The binder, a nanobody, covered a largely hydrophobic patch on a LuxR family transcriptional regulator, formed by helices and the loop residues beside them.

Target sequence: MPEKKLSEREAACLQWAAAGKTSRETAMILGVSERTVNFHLQNACRKLSARNRRAAVATALTCGLLAAFRIGGSR

Starting nanobody: QVQLQESGGGLVQAGGSLRLSCAASGGTYIIKNMGWFRQAPGKEREFVAASSWSDGRTYYADSVRGRFTISRDNAKNTVYLEMNSLKPEDTAVYYCAAIVFPGVNVYTPLAYNFWGQGTQVTVSS

Predicted structure:
Amino acid sequence: MPEKKLSEREAACLQWAAAGKTSRETAMILGVSERTVNFHLQNACRKLSARNRRAAVATALTCGLLAAFRIGGSR
Amino acid sequence: QVQLQESGGGLVQAGGSLRLSCAASGGTYIIKNMGWFRQAPGKEREFVAASSWSDGRTYYADSVRGRFTISRDNAKNTVYLEMNSLKPEDTAVYYCAAIVFPGVNVYTPLAYNFWGQGTQVTVSS
């Protein structure tokens, strides 16, 4: 069901969290407020049934929901 | 992993020109933007120029606008920085960098996921 379907903004925020960025840094990167980043991360946690952001990142990586970090693995 | 290799740095007299190259390798199809930053001794790394891979849009710091031109050769996965009318103030280590995520502020180094080792540019008076 759609609860695991992340919005583009939720996925972007989670992607930068996976890259080790804080919410403040992510806000600067995306050109939005820190509050907006935190809102999207909270929604991502809820959709992934994750207890916290670290768990949400782990679930997203395990389930292949985040793009960039596996690029060029076999090339 | 995307790897970036700068070349073309060196010593040049004020008023002169220099062309930097940055060759990208290793899974380069993920690159959304490439850009140049520079860092002089004792200063923070500052944005110089960037080019979007998808639409070719270019971005420049005010201090270099009109003097520097960023360009790209898609067939070679290479970005160039043509630097004209060089000033001693342009002396710095120049870093090539790449963005792999869409929808980001190209002016902040925080958005760049991969970085080259840097090439020294020295402009003598």

At the outset, the nanobody gripped this patch through its CDR3 loop. Phe101 lay against the target's Gln15, Trp16, Ala68 and Phe69, Val104 against Trp16 and Ile29, and Leu110 against Glu25, Met28 and Ile29. Asn105 made a main-chain hydrogen bond with the target's Ile29. Residues are numbered sequentially along each chain, not by an antibody scheme.

All structures, and all verdicts on whether binding rose, fell or held, came from computation rather than experiment. Each variant was made from, and compared with, the best design up to that point, called the parent sequence. All mutations were in the nanobody, and in CDR3 unless noted.

## Variant 1

I30M+A111F lowered predicted affinity. The nanobody's Ile30, in CDR1, had made no lasting contact, while Ala111 had grazed the target's Trp16 and Ile29. The variant could not be placed reliably on the target. A phenyl ring may have been too large for the space at 111, though the methionine could also have contributed.

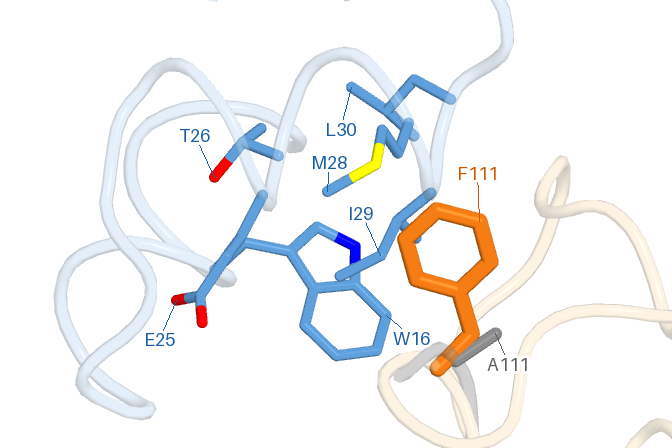
A111F, with the variant overlaid on the earlier design's pose, showing the old side chain in gray, the new one in orange and target residues including Trp16 and Ile29 in blue. In every panel, a dashed line is a polar contact in that particular model; a bond that most other predictions lack is treated as absent in the text.

## Variant 2

With F101I+T108R, computed binding went down. Phe101 had spread across the target's Gln15, Trp16, Ala68 and Phe69, and Thr108 had lightly touched Met28 and Ile29. No dependable pose emerged. Isoleucine offers less flat surface than an aromatic ring, and arginine brings charge to a nonpolar spot, so either could have been responsible.

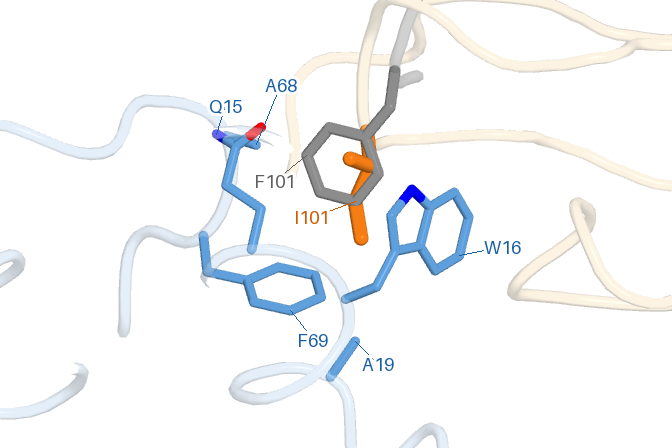
F101I beside the target's Gln15, Trp16, Ala68 and Phe69.

## Variant 3

G103V+N113L gave much higher predicted affinity and became the parent sequence. Gly103 had only brushed the target's Leu30, and Asn113 its Trp16. Now Val103 packed against Ile29 and Leu113 against Trp16.

The pose shifted as well. The nanobody's Phe101 reached the target's Ala19, and Pro102 settled on Ala12 and made a backbone hydrogen bond to Trp16, while Val104 gave up its packing on Trp16 and Ile29. Both mutations added nonpolar surface facing nonpolar target residues, which probably explained the gain, but their shares could not be separated.

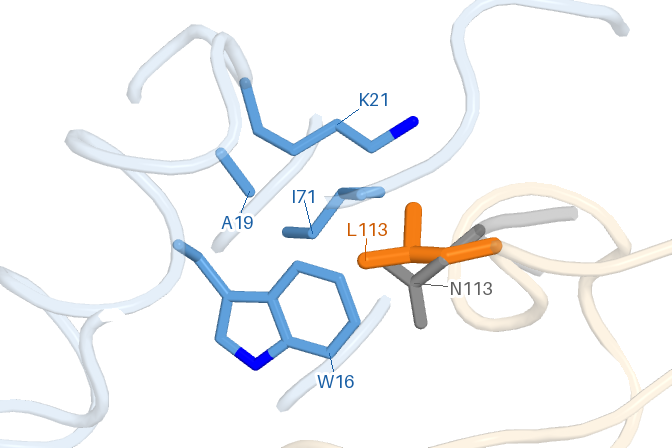
N113L with the target's Trp16, Ala19 and Lys21.

## Variant 4

Computed binding fell sharply for F101P+L110P. In the parent sequence, Phe101 contacted the target's Gln15, Trp16, Ala19, Phe69 and Ile71. Leu110 rested on Glu25, Met28 and Ile29, with a backbone hydrogen bond to Lys21. The variant had no credible docked position, plausibly because the prolines removed two large side chains and constrained the loop's backbone.

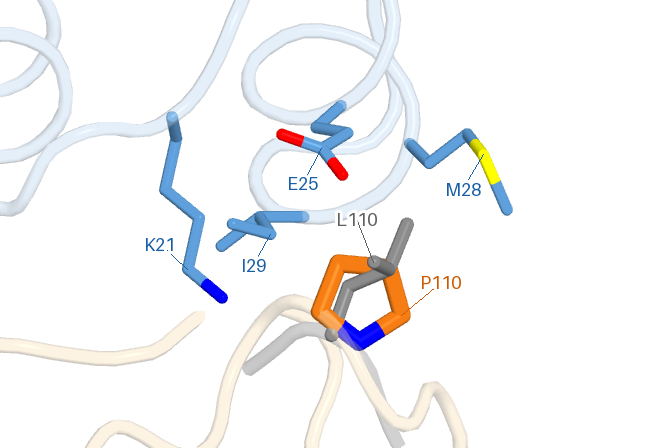
L110P near the target's Lys21, Glu25, Met28 and Ile29.

## Variant 5

P102T+P109T left predicted affinity essentially unchanged, and the parent sequence was kept. Like the proline before it, Thr102 sat on the target's Ala12 and hydrogen-bonded to Trp16 through its backbone. Position 109 had no consistent contact with either residue. Neither proline ring therefore seemed essential.

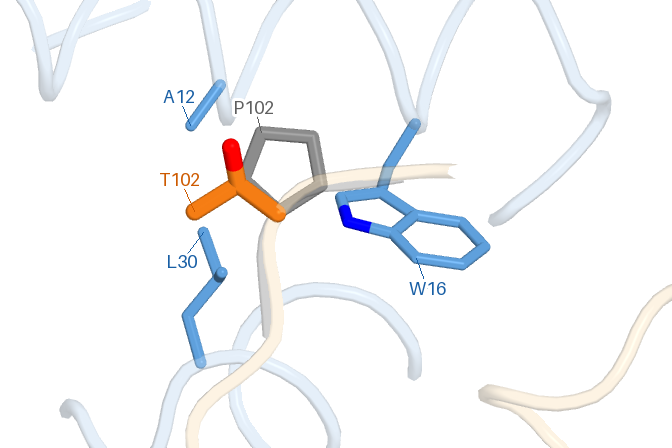
P102T among the target's Ala12, Trp16 and Leu30.

## Variant 6

For V104Y+L113V, predicted affinity was far lower. Val104 had lain against the target's Leu30 and shared a main-chain hydrogen bond with Ile29, while Leu113 had covered Trp16. The variant's placement was too uncertain to show new contacts. Tyrosine may have crowded the first site, or the shorter valine may have fallen short of the tryptophan.

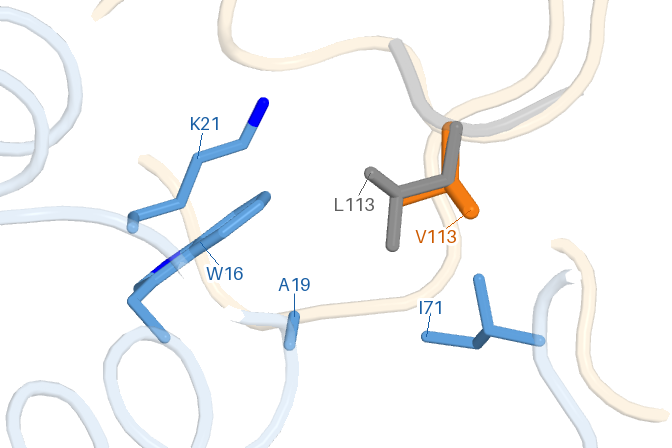
L113V next to the target's Trp16, Ala19 and Lys21.

## Variant 7

P102I+L110Y sent computed binding steeply down. Tyr110 retained leucine's packing on the target's Glu25, Met28 and Ile29 and the backbone bond to Lys21. Ile102, however, lost both the Ala12 contact and the hydrogen bond to Trp16, and merely skimmed Trp16 and Leu30. The visible damage was thus at 102, where isoleucine is bulkier than the tolerated threonine, although a cost from the tyrosine could not be excluded.

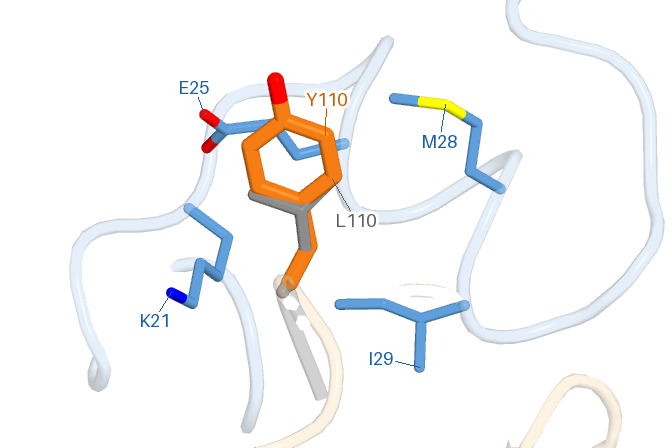
L110Y with the target's Lys21, Glu25, Met28 and Ile29.

## Variant 8

Predicted affinity dropped a long way with N105F+F114I. Asn105 had hydrogen-bonded to the backbone of the target's Met28 and packed on Ile29. Phe105 kept only the main-chain bond to Ile29 and leaned on Gly31 instead. Ile114 packed against the target's Phe69, whereas Phe114 had just touched Arg70, and Val103 gained contact with Trp16. The new packing may have been poor compensation for the Met28 bond, which a phenyl ring cannot make.

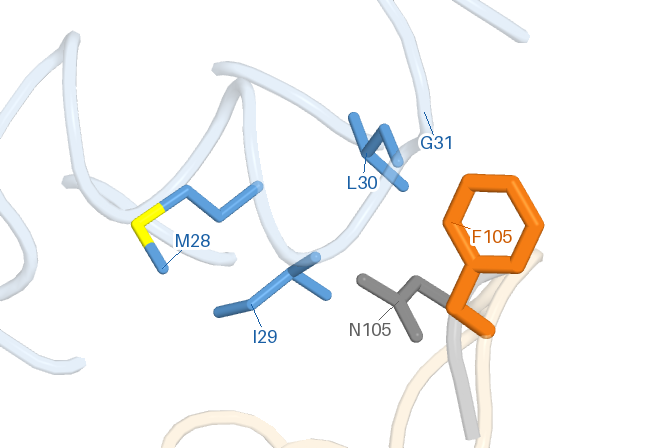
N105F alongside the target's Met28, Ile29 and Gly31.

## Variant 9

P102T+V104P greatly reduced computed binding. Pro104 still touched the target's Leu30 but lost the main-chain bond to Ile29, and Thr102 came away from Ala12 and Trp16. The nanobody's Ile30 and Val100 left the target's Phe69 and Phe101 left Ala19, although Val103 gained Trp16 and Leu113 gained Ala19. Since P102T had been tolerated in variant 5, the likelier cause was Pro104, which has no backbone NH to donate a hydrogen bond.

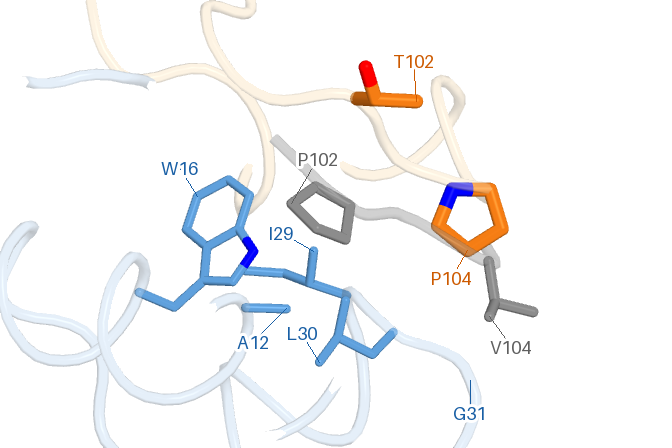
V104P+P102T with the target's Ala12, Trp16, Ile29 and Leu30.

## Variant 10

V100A+L113Y had much lower predicted affinity. Val100 had rested on the target's Phe69 and Leu113 on Trp16, and without them no trustworthy pose was found. Alanine would supply less packing surface, while tyrosine might not fit where leucine had.

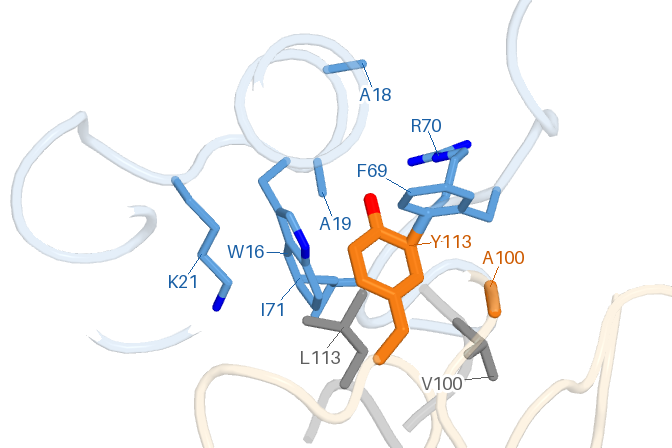
L113Y+V100A near the target's Trp16, Ala19 and Phe69.

## Variant 11

With T108F+L113F, computed binding went down heavily. Thr108 had packed against the target's Ile29 and Leu113 against Trp16, but the variant's position was unresolved. Both replacements were hydrophobic, which suggested that the size or shape of a rigid ring was the difficulty at one or both sites.

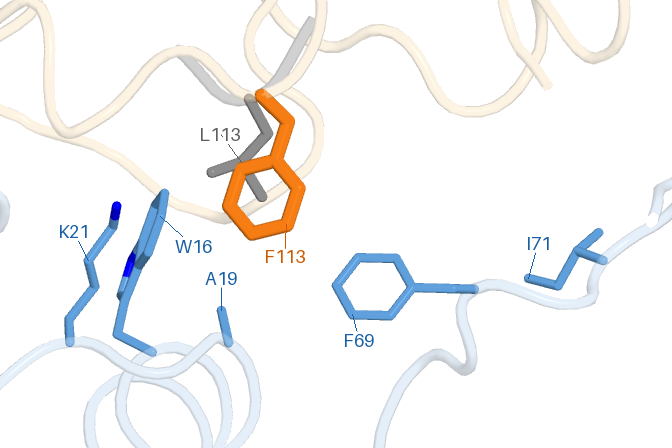
L113F beside the target's Trp16, Ala19 and Phe69.

## Variant 12

Predicted affinity was higher for T108L+F114Y, and both mutations were carried forward into the new parent sequence. Leu108 packed on the target's Met28, where Thr108 had contacted Ile29. Tyr114 lost phenylalanine's faint touch on Arg70 and had no steady partner.

Elsewhere, the nanobody's Ile99 gained the target's Trp16 and Leu113 gained Ala19, while Ile30 and Val100 left Phe69 and Asn105 stopped packing on Ile29. Leucine is a natural partner for methionine's nonpolar side chain, but an indirect effect of Tyr114 on the loop remained possible.

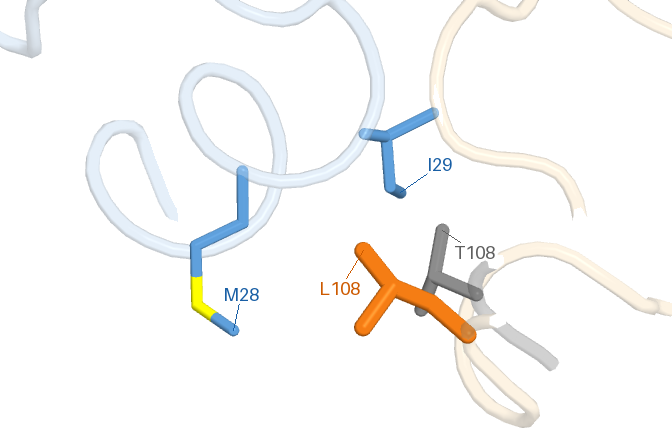
T108L with the target's Met28 and Ile29.

## Variant 13

Y29N+L108R cut predicted affinity severely. The nanobody's Tyr29, in CDR1, had no stable contact, whereas Leu108 had lain on the target's Met28. As with the earlier arginine at 108, no reliable pose resulted. Charge may have suited this site poorly, though losing the tyrosine could have disturbed the nanobody itself.

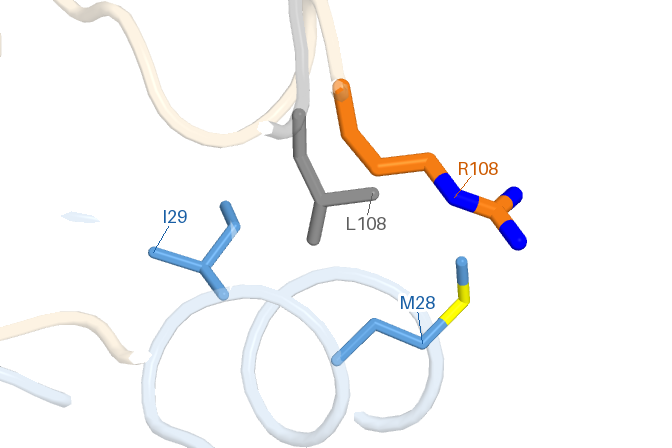
L108R near the target's Met28 and Ile29.

## Variant 14

Computed binding was far weaker with L108G+L113F, and the complex could not be modelled with confidence. Glycine removed the side chain that had met the target's Met28, and phenylalanine replaced the leucine spanning Trp16 and Ala19. Either loss of fit could have accounted for the result.

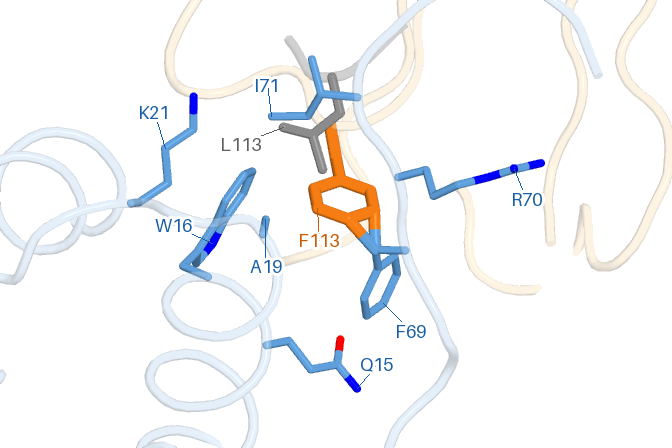
L113F among the target's Gln15, Trp16, Ala19 and Phe69.

## Variant 15

N105H+L108E brought a large fall in predicted affinity. Asn105 had hydrogen-bonded to the backbones of the target's Met28 and Ile29, and Leu108 had packed on Met28. The variant found no convincing position. Histidine can form hydrogen bonds but with a different geometry from asparagine, and glutamate is a poor partner for methionine, so both may have weakened the hold on the same residue.

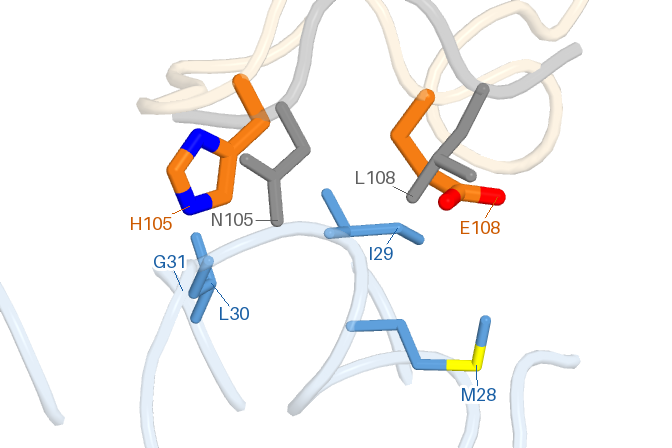
N105H+L108E with the target's Met28, Ile29 and Gly31.

## Variant 16

V100L+V103G pushed computed binding far down. Leu100 only grazed the target's Ala68, just as valine had. Gly103 lost the packing on Ile29 and went back to brushing Leu30.

The loop's contacts partly returned to their starting pattern. Val104 regained the target's Trp16 and Ile29, and Leu110 regained Met28, while Ile99 left Trp16 and Pro102 lost both Ala12 and its bond to Trp16. This suggested that Val103 supported the arrangement first seen in variant 3, though it was not changed alone.

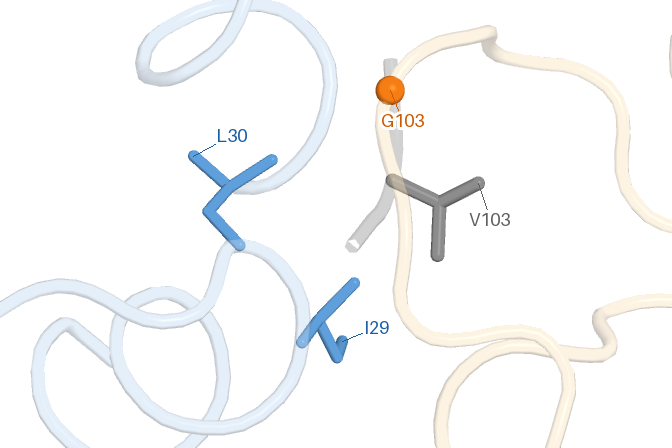
V103G next to the target's Ile29 and Leu30.

## Variant 17

For N105K+L110V, predicted affinity was much lower. Val110 preserved the backbone bond to the target's Lys21 and the packing on Glu25 and Ile29. Lys105 lost the hydrogen bonds to Met28 and Ile29 and barely reached Met28. The pose moved, with Ile99 leaving the target's Trp16, Phe101 leaving Ala19 and Pro102 leaving Ala12, while the nanobody's N-terminal Gln1 met Arg70 and Val103 met Trp16. Losing the asparagine anchor seemed the more probable cause.

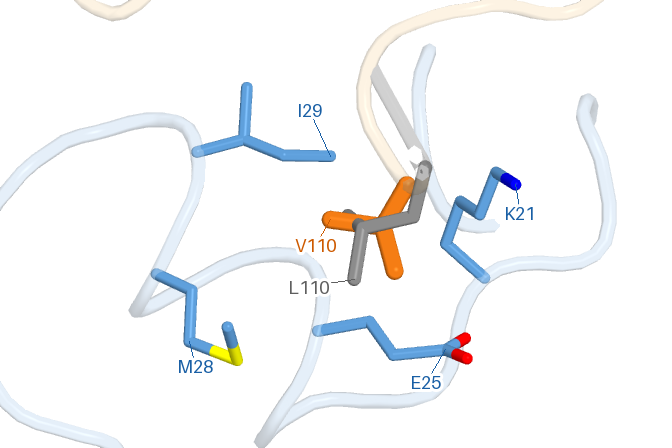
L110V with the target's Lys21, Glu25 and Ile29.

## Variant 18

V104I+L108V lowered computed binding greatly and left the pose undetermined. Val104 had bonded to the main chain of the target's Ile29 and touched Leu30, and Leu108 had contacted Met28. Valine may have been too short at 108, but these contacts did not readily explain so large an effect from such conservative mutations.

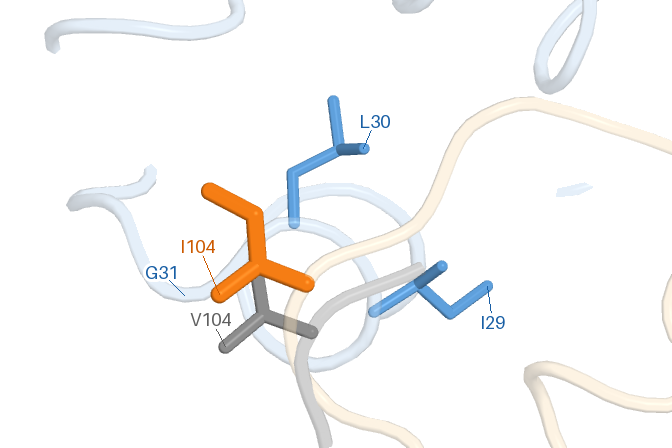
V104I beside the target's Ile29, Leu30 and Gly31.

## Variant 19

Predicted affinity went down with I30V+L113F. In CDR1, Val30 lost isoleucine's marginal contact with the target's Ala68. Phe113 kept Ala19 but no longer packed on Trp16. Because the CDR1 contact had been so light, the loss at Trp16 was the likelier explanation, in keeping with the other variants that put a ring at 113.

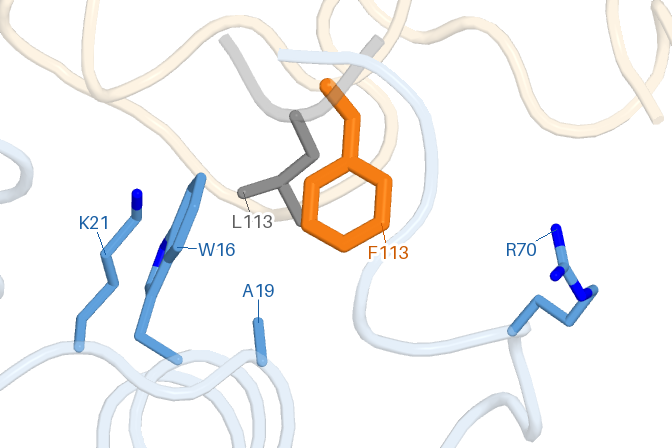
L113F near the target's Trp16, Ala19 and Lys21.

## The final design

The best design overall was variant 12, carrying G103V+T108L+N113L+F114Y. Its predicted affinity was far higher than that of the starting nanobody, and its interface was modelled with moderate confidence.

Final sequence: QVQLQESGGGLVQAGGSLRLSCAASGGTYIIKNMGWFRQAPGKEREFVAASSWSDGRTYYADSVRGRFTISRDNAKNTVYLEMNSLKPEDTAVYYCAAIVFPVVNVYLPLAYLYWGQGTQVTVSS

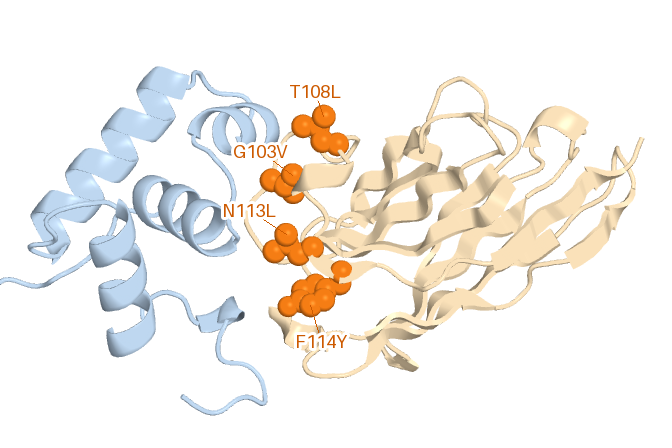
The whole final complex, with the target in pale blue, the nanobody in pale orange and the side chains that differ from the start as orange spheres.

## What the target wants

The predictions favored a CDR3 that covered two neighbouring nonpolar areas. Around the target's Trp16 and Ala19, this meant an aromatic Phe101, which also reached Gln15, Ala68 and Phe69, together with aliphatic Ile99 and Leu113. Position 102 took proline or threonine, packing on Ala12 with a backbone bond to Trp16. Around the target's Met28 and Ile29, they favored Val103, Leu108, Leu110 and a small Ala111.

Hydrogen bonds appeared to hold this packing in register. Val104 and Asn105 paired with the main chain of the target's Ile29, Asn105 also bound the backbone of Met28, and the backbone of Leu110 bound Lys21.

The predictions disfavored variants with charge, glycine, valine or a ring at 108, aromatics or valine at 113, glycine at 103, isoleucine at 102, proline at 110, or any tested replacement of Phe101, Val104 or Asn105. Because mutations always came in pairs, these single-position preferences were inferences. Overall, computed binding favored medium-sized aliphatic side chains at lightly contacting positions, with the aromatic anchor and hydrogen bonds left intact.